Scientist: What surface of the target does the binder cover?

Colleague: The target is an HTH tetR-type domain-containing protein from Desulforamulus, and our nanobody covers a mostly helical face, where hydrophobic side chains lie among charged and polar ones. Both the structures and the effects we discuss are computed, so real binding may differ.

Scientist: Here are the sequences, each numbered sequentially, without an antibody numbering scheme.

Target: MNISGLKFGFRKFTIDDIATDLGISKKTVYKHFESKRQIISELIEMHVAMEINKTSEAMQTEGSWEEKFKRVIINEIRETPDWLLEELMRYFPEEWKKTRAIGDFKRQQINKLIKQGIATGDIRPDVNLAIIDLAIAKVVDSAFNFQFLKEHDLSLSQVIDEIEKLFLYGIMKRN

Starting nanobody: DVQLVESGGGLVQPGGSLRLSCAASESIFRTNSMAWYRQGPGEQRELVAVIFRNGNTVYADSVKGRFTISRDNAKNMVYLLMSNLRPEDTAVYYCNRLGGDPWGQGTQVTVSS

A model of the two together, with the target as the first chain:
């Protein structure tokens, strides 16, 4: 079950909803899970696994370093409603923390791509990798400020798109 | 409090093998997926391998096919079997839960020709 498919959010779904979605009885759900929070925890762990695998596959797919960079940046965030992410962050902070692993892995892959692009001459050789990594981490963390997003009538996906452009065009070698 | 104890590191020649162990508190182990990370000199800590609560595993490309993560839920232990080691694998290795704080002391792995 994909977390983006939770129509009523993490707070309002019931054990009945889960049983119906899985096609099993409530008794069977309780047999495997102690609580609603445990179910949410398992859903988040499955999501993290899926996103890490997708990122690994994006690195394996043939293409230019720029194409790989764009694919690695792509995240289910673009397919997940902002209100659902806000709800997770606000009401289930321990489960939210698990998603940090996705970002950490993506930045790890981006660092590899930048090193490769420098080696091939596609990226400026004077790029400081530690500075780029720090900037990406801080800007992305700041983007999960849903009050800021609402104040400026922005979606999280719009912010990620602008961040991608800012860094990509800043590091590419100019002719 | 959270207790994570890494062990099994050492000096090994290229092509060699090591098995790292991680003891975690029951409270961490029971409710979390577990991972191995590493940090080379002057580098950021990077994810090496994850073993999820459902048993699925994920590996960084640089170690895929050479490293194997496993867990023993009865003993609250996580292992990293490292084979065909390369100088690039030299690092302090840490275990933790996904998204975790705090960190243990780590265990040093040095691969030297």
């Amino acid at each position: 079950m994909n977390i983006s498919g939770l129509k009523f959010g993490f707070r309002k779904f019931t054990i009945d909803d889960i049983a119906t979605d899985l096609g099993i009885s409530k008794k069977t759900v309780y047999k495997h899970f102690e609580s609603k929070r445990q179910i949410i925890s398992e859903l988040i762990e499955m999501h993290v696994a899926m996103e890490i695998n997708k990122t690994s596959e994006a690195m394996q797919t043939e293409g230019s370093w720029e194409e790989k960079f764009k694919r690695v940046i792509i995240n289910e965030i673009r397919e997940t409603p902002d209100w659902l992410l806000e709800e997770l962050m606000r009401y289930f902070p321990e489960e939210w923390k698990k998603t940090r692993a996705i970002g950490d892995f993506k930045r790890q892959q981006i660092n590899k791509l930048i090193k490769q692009g420098i080696a091939t001459g596609d990226i400026r050789p004077d790029v400081n990798l530690a500075i780029i990594d720090l900037a990406i981490a801080k800007v992305v963390d700041s983007a999960f400020n849903f009050q800021f997003l609402k104040e400026h009538d922005l979606s999280l996906s719009q912010v990620i798109d602008e961040i991608e452009k800012l860094f990509l065009y800043g590091i590419m070698k100019r002719n | 409090d959270v207790q994570l104890v890494e062990s099994g590191g050492g000096l090994v020649q290229p092509g060699g093998s090591l098995r790292l162990s991680c003891a975690a508190s029951e409270s961490i182990f029971r409710t979390n997926s577990m991972a191995w990370y590493r940090q080379g000199p002057g580098e950021q800590r990077e994810l090496v391998a994850v073993i999820f609560r459902n048993g699925n595993t994920v590996y960084a490309d640089s170690v895929k096919g050479r490293f194997t993560i496993s867990r023993d839920n009865a003993k609250n232990m996580v292992y990293l079997l490292m084979s065909n080691l390369r100088p690039e694998d030299t690092a302090v290795y840490y275990c933790n839960r996904l998204g975790g704080d705090p960190w243990g002391q780590g265990t040093q792995v040095t691969v030297s020709s």

How do they meet?

Colleague: The binder's CDR1 hydrogen-bonds to target Glu45. CDR2 lies against target Val48, Ala49 and Ile52 and forms a salt bridge with Glu42, while CDR3 touches target Ala101. The framework also takes part, reaching target Ser56, Gln60, Phe105 and Gln108.

Scientist: What does S33A+N54I do?

Colleague: Predicted affinity increases, making this variant the running best. In CDR1, Ala33 gives up serine's side-chain hydrogen bond to target Glu45, but keeps the backbone bond and rests against that residue. In CDR2, Ile54 grazes target Glu42, where asparagine had no steady partner. The hydroxyl seems dispensable, though neither mutation can take sole credit.

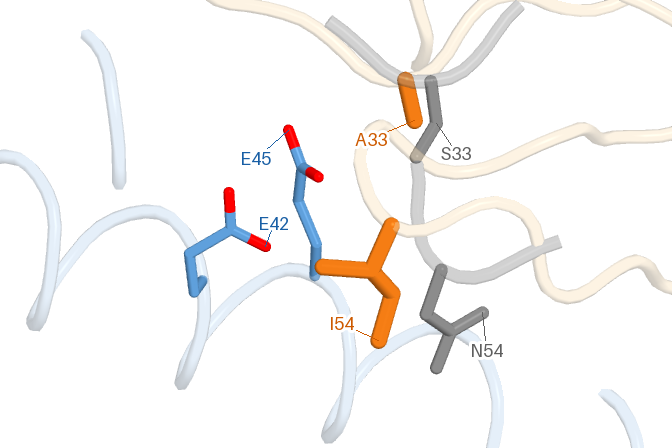
S33A+N54I near target Glu42 and Glu45, with old side chains in gray, new ones in orange and target residues in blue. In every panel, a dashed line is a polar contact in that particular model; only those that persist from model to model count as bonds in the text.

Scientist: And R53N, in CDR2?

Colleague: It is inferior by the score, so Arg53 stays. The arginine lies against target Glu42 and forms a salt bridge with it. Short, neutral asparagine only brushes target His32 and Glu42, so losing reach and charge probably costs something in this setting.

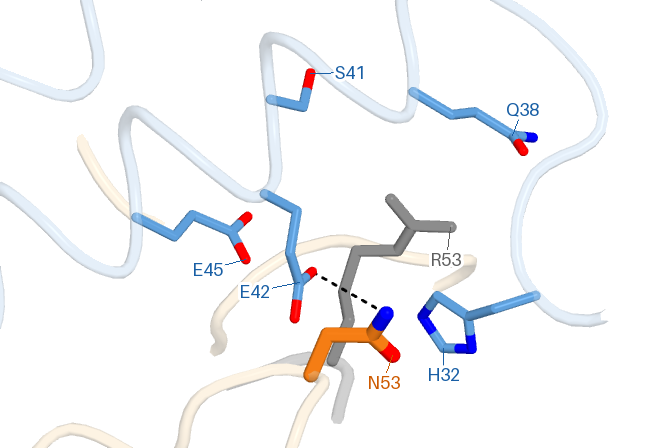
R53N with target His32, Gln38, Ser41, Glu42 and Glu45.

Scientist: How does V58A fare?

Colleague: This variant is superior by the score and becomes the running best. Alanine touches target Ala49 and Ile52 just as valine does. Around it, binder Thr57 and Tyr59 gain backbone hydrogen bonds to target Asn53 and Ser56, respectively, and binder Ala60 meets target Phe105, although Ala33 loses its backbone bond. I infer that the smaller side chain lets this stretch of CDR2 settle closer to the helix.

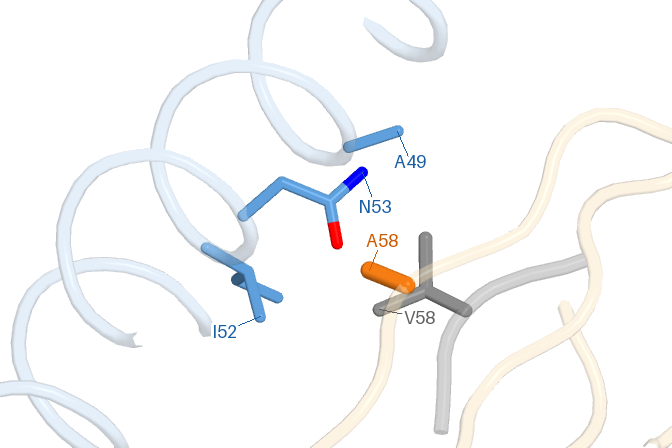
V58A beside target Ala49, Ile52 and Asn53.

Scientist: What about T57V+A58N?

Colleague: Predicted affinity decreases, and neither mutation is kept. Binder Asn58 hydrogen-bonds to target Asn53 and still touches Ile52, but leaves Ala49. Val57 loses threonine's backbone bond to target Asn53. Despite new bonds from CDR1 and CDR3, the framework loses a salt bridge to target Lys112 and packing against Phe105. A larger, polar residue at 58 may disturb the close fit, but Val57 could contribute too.

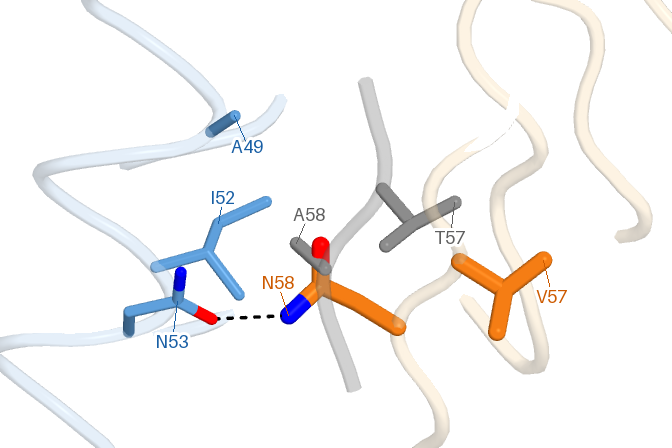
T57V+A58N with target Ala49, Ile52 and Asn53.

Scientist: Does Y59W change anything?

Colleague: Predicted affinity is essentially unchanged, so Tyr59 remains. Both residues bond to target Asn53 and Ser56 through the binder's backbone, which may explain why one aromatic ring serves as well as the other.

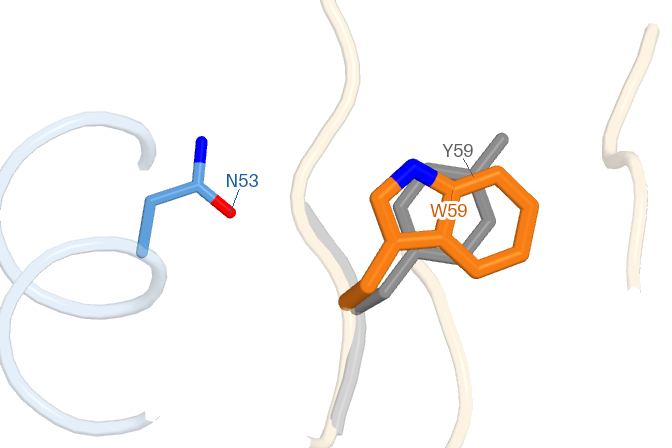
Y59W next to target Asn53.

Scientist: What happens with L98K, in CDR3?

Colleague: Predicted affinity decreases sharply, and the mutation is dropped. Leucine sits against target Ala101, whereas with lysine the binder has no reliable placement. There are no new contacts to interpret, but a positive charge plausibly suits neither this hydrophobic spot nor the target's nearby Lys98.

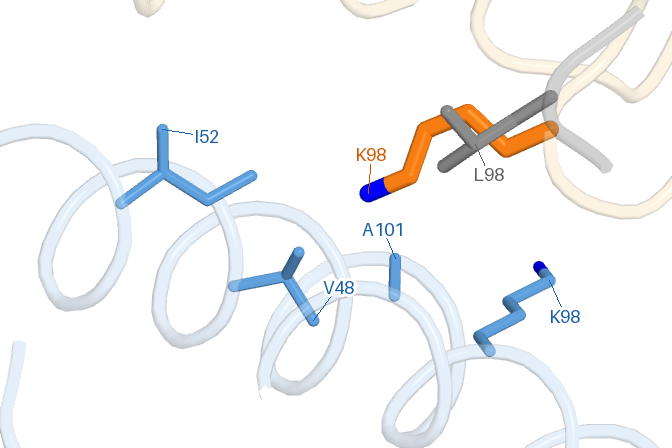
L98K amid target Val48, Ile52, Lys98 and Ala101.

Scientist: And F52T+A58W, both in CDR2?

Colleague: The pair is inferior by the score, so the running best stands. Binder Phe52 covers target Glu45, Val48 and Ala49, while threonine instead meets Met46 and hydrogen-bonds to Glu42. Trp58 leaves target Ala49 and Ile52 for Asn53. The whole binder shifts, losing framework contacts with target Phe105, Gln108 and Lys112. Tryptophan may be too bulky for alanine's niche, though its effect is not isolated.

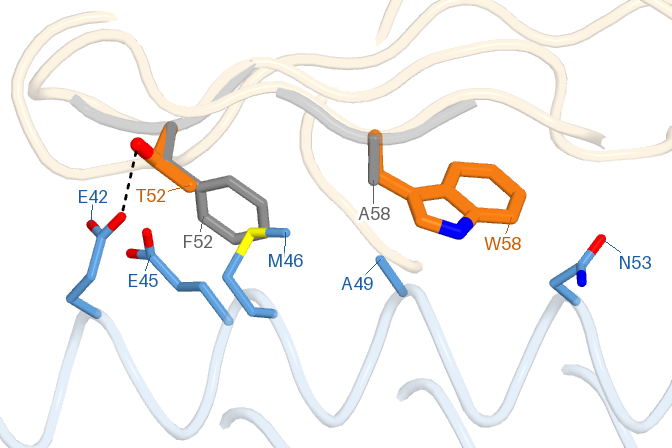
F52T+A58W with target Glu42, Glu45, Met46, Ala49 and Asn53, the old binder laid onto the new pose.

Scientist: What does F52I do?

Colleague: Predicted affinity increases greatly, giving a new running best. Isoleucine keeps the contact with target Glu45 and trades Val48 and Ala49 for Met46, a good hydrophobic partner. Binder Ala33 regains its backbone bond to target Glu45, Arg53 lies against target Glu42 again, and framework Gln44 bonds to target Asp133. A smaller nonpolar side chain probably lets its neighbors seat better than the ring allows.

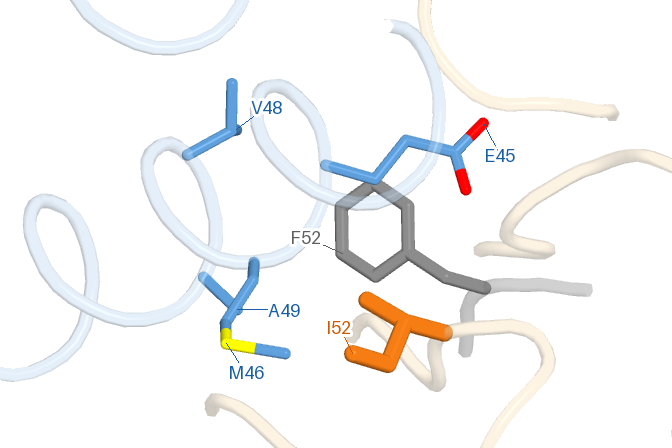
F52I with target Glu45, Met46, Val48 and Ala49.

Scientist: How about I54L+T57F?

Colleague: The score hardly moves, and the pair is not carried forward. Binder Ile54 now rests on target Met46, whereas leucine only skims Phe33 and Glu42. Phe57 keeps threonine's backbone bond to target Asn53, and its ring finds no partner. Both positions seem fairly tolerant, unless opposing effects cancel.

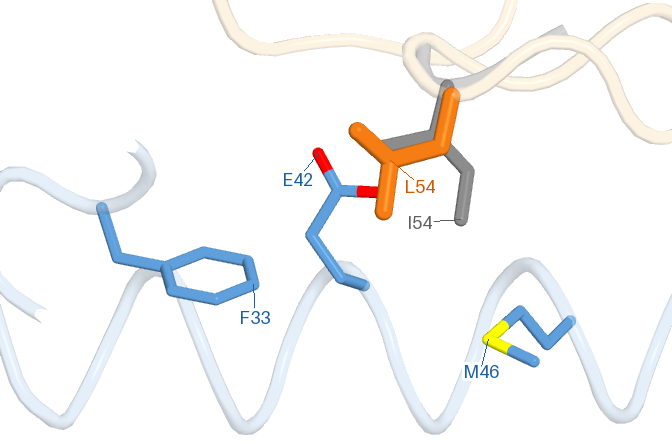
I54L near target Phe33, Glu42 and Met46.

Scientist: What comes of I52P+L98F?

Colleague: Predicted affinity increases, and the running best takes both mutations. Binder Leu98 touches target Val48 and Ala101; phenylalanine keeps these and extends to target Glu45 and Lys98, whose hydrocarbon stems can accommodate a ring. Pro52 only grazes target Met46 and Ala49, giving up isoleucine's packing. Binder Ile54 gains target Phe33, while framework bonds from Gln44 and Leu47 disappear. The ring's broader coverage is a plausible cause, but proline may matter as well.

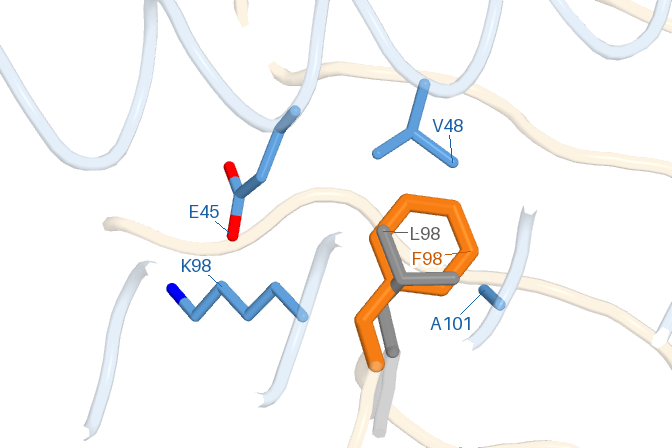
L98F among target Glu45, Val48, Lys98 and Ala101.

Scientist: And A33Y, in CDR1?

Colleague: It is far inferior by the score, so Ala33 stays. Tyrosine retains alanine's contacts with target Glu45, adds Val48 and Lys98, and bonds to that lysine's backbone. Meanwhile the binder loses contacts with target His32, Gln38 and Gln108. The contacts alone don't explain so large a drop. Perhaps tyrosine crowds the patch that binder Phe98 already occupies.

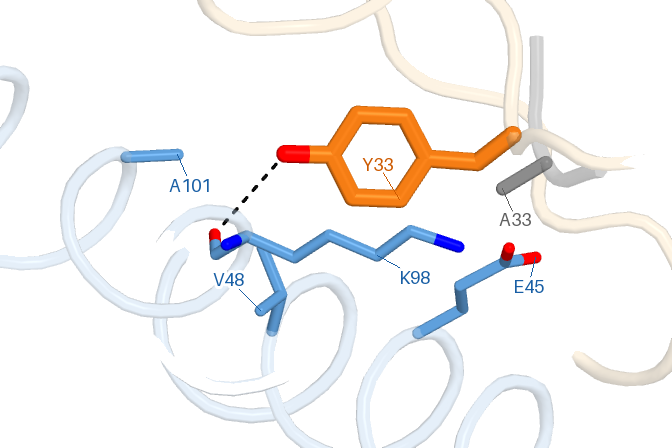
A33Y with target Glu45, Val48, Lys98 and Ala101.

Scientist: What is the result for A33V+Y59A?

Colleague: There is a large decrease in predicted affinity, and both are discarded. Val33 still touches target Glu45 but loses the backbone bond. Ala59 keeps its backbone bond to target Ser56 and loses the one to Asn53. Contacts with target His32 and Gln38 also go. Branching at 33, removing the ring at 59, or both could be unsettling the backbone.

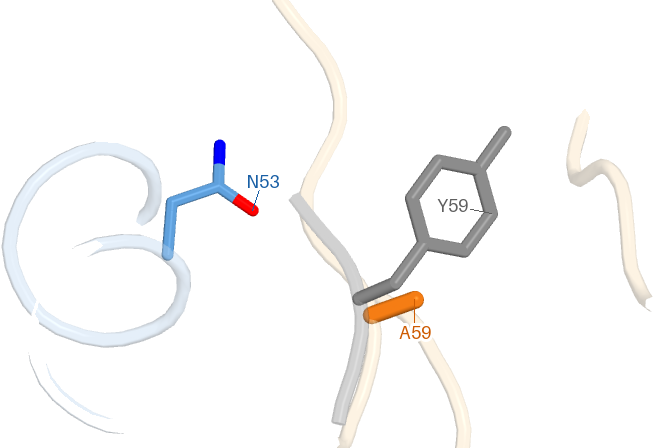
Y59A beside target Asn53.

Scientist: How does V50N+G99L turn out?

Colleague: By the score it is much inferior, leaving the running best in place. Val50 in CDR2 makes only glancing contact with target Ala49, as does Gly99 in CDR3 with target Lys97. With both replaced, the predicted pose is too uncertain to read. Valine may support the nanobody's fold, and glycine may permit a tight turn, but those are guesses.

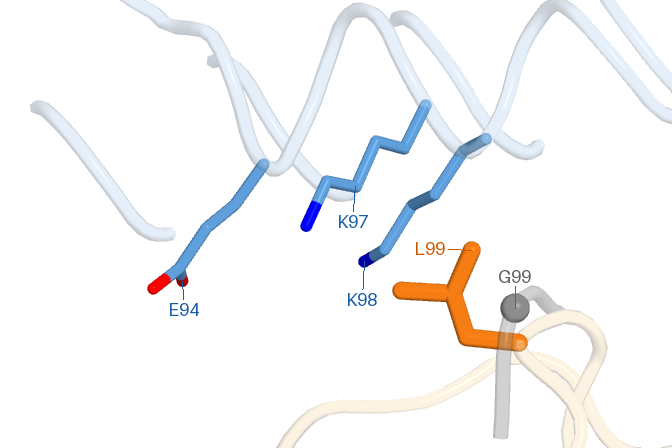
G99L near target Glu94, Lys97 and Lys98.

Scientist: And T31H+R53S?

Colleague: Predicted affinity stays about level, so the running best is retained. In CDR1, His31 keeps threonine's contact with target Gln38 and adds a hydrogen bond. Ser53 loses arginine's salt bridge to target Glu42 and its bond to the His32 backbone, while binder Ile54 comes to rest on Glu42. Those gains may offset the losses; either way, arginine is not indispensable here.

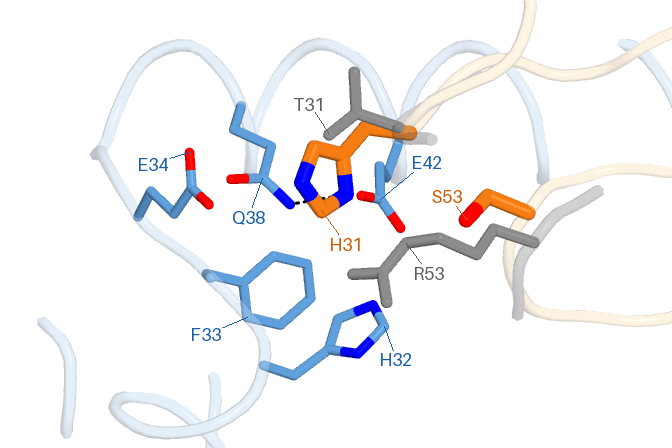
T31H+R53S with target His32, Phe33, Glu34, Gln38 and Glu42.

Scientist: What does T57S+Y59D do?

Colleague: It decreases predicted affinity and is set aside. Ser57 keeps the backbone bond to target Asn53, but Asp59 loses its own, holding only Ser56. Binder Thr31 leaves target Gln38, and Phe98 leaves target Glu45 and Lys98. Alanine at 59 loses the same bond, whereas tryptophan preserves it, so an aromatic side chain may help position this backbone. Both losses come in paired mutations, though.

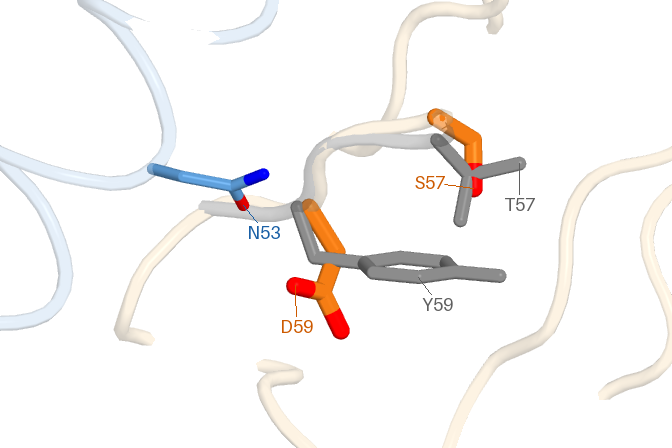
T57S+Y59D beside target Asn53.

Scientist: Which design is best overall?

Colleague: The one formed by I52P+L98F, which is far superior to the start by the score and has a confidently predicted interface. Relative to the start, it carries S33A+F52P+N54I+V58A+L98F.

Final nanobody: DVQLVESGGGLVQPGGSLRLSCAASESIFRTNAMAWYRQGPGEQRELVAVIPRIGNTAYADSVKGRFTISRDNAKNMVYLLMSNLRPEDTAVYYCNRFGGDPWGQGTQVTVSS

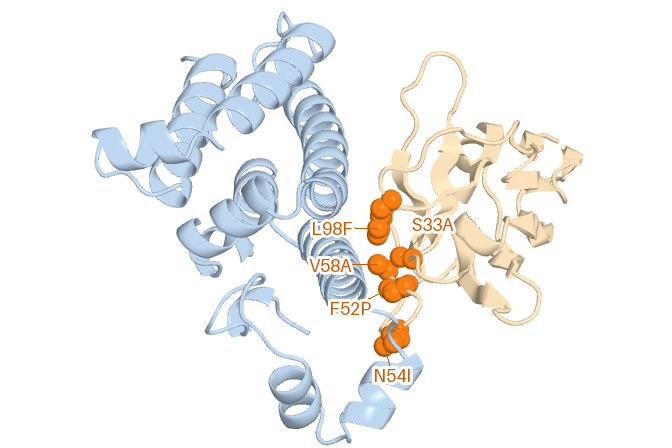
The final complex, with the target pale blue, the binder pale orange and side chains that differ from the start as orange spheres.

Scientist: So what does this target want from a binder?

Colleague: The predictions favor a close fit against its helices. That means alanine at binder position 33, against target Glu45, and at 58, against target Ala49 and Ile52. Position 52 prefers a compact nonpolar residue to phenylalanine, while 98 suits a large hydrophobic one spanning target Val48 and Ala101.

Binder positions 57 and 59 supply backbone bonds to target Asn53 and Ser56, apparently best with an aromatic residue at 59. At the edge, Ile54 meets target Phe33, and Arg53 pairs usefully, though replaceably, with target Glu42. The framework completes the interface, with Leu47 and Ala60 on target Phe105, Glu46 paired with target Lys112, and Asp61 at target Ser56 and Gln60.

The predictions disfavor lysine at binder position 98 and tyrosine at 33. Less certainly, they argue against bulk at 58, small residues at 59, and replacing Val50 and Gly99 together.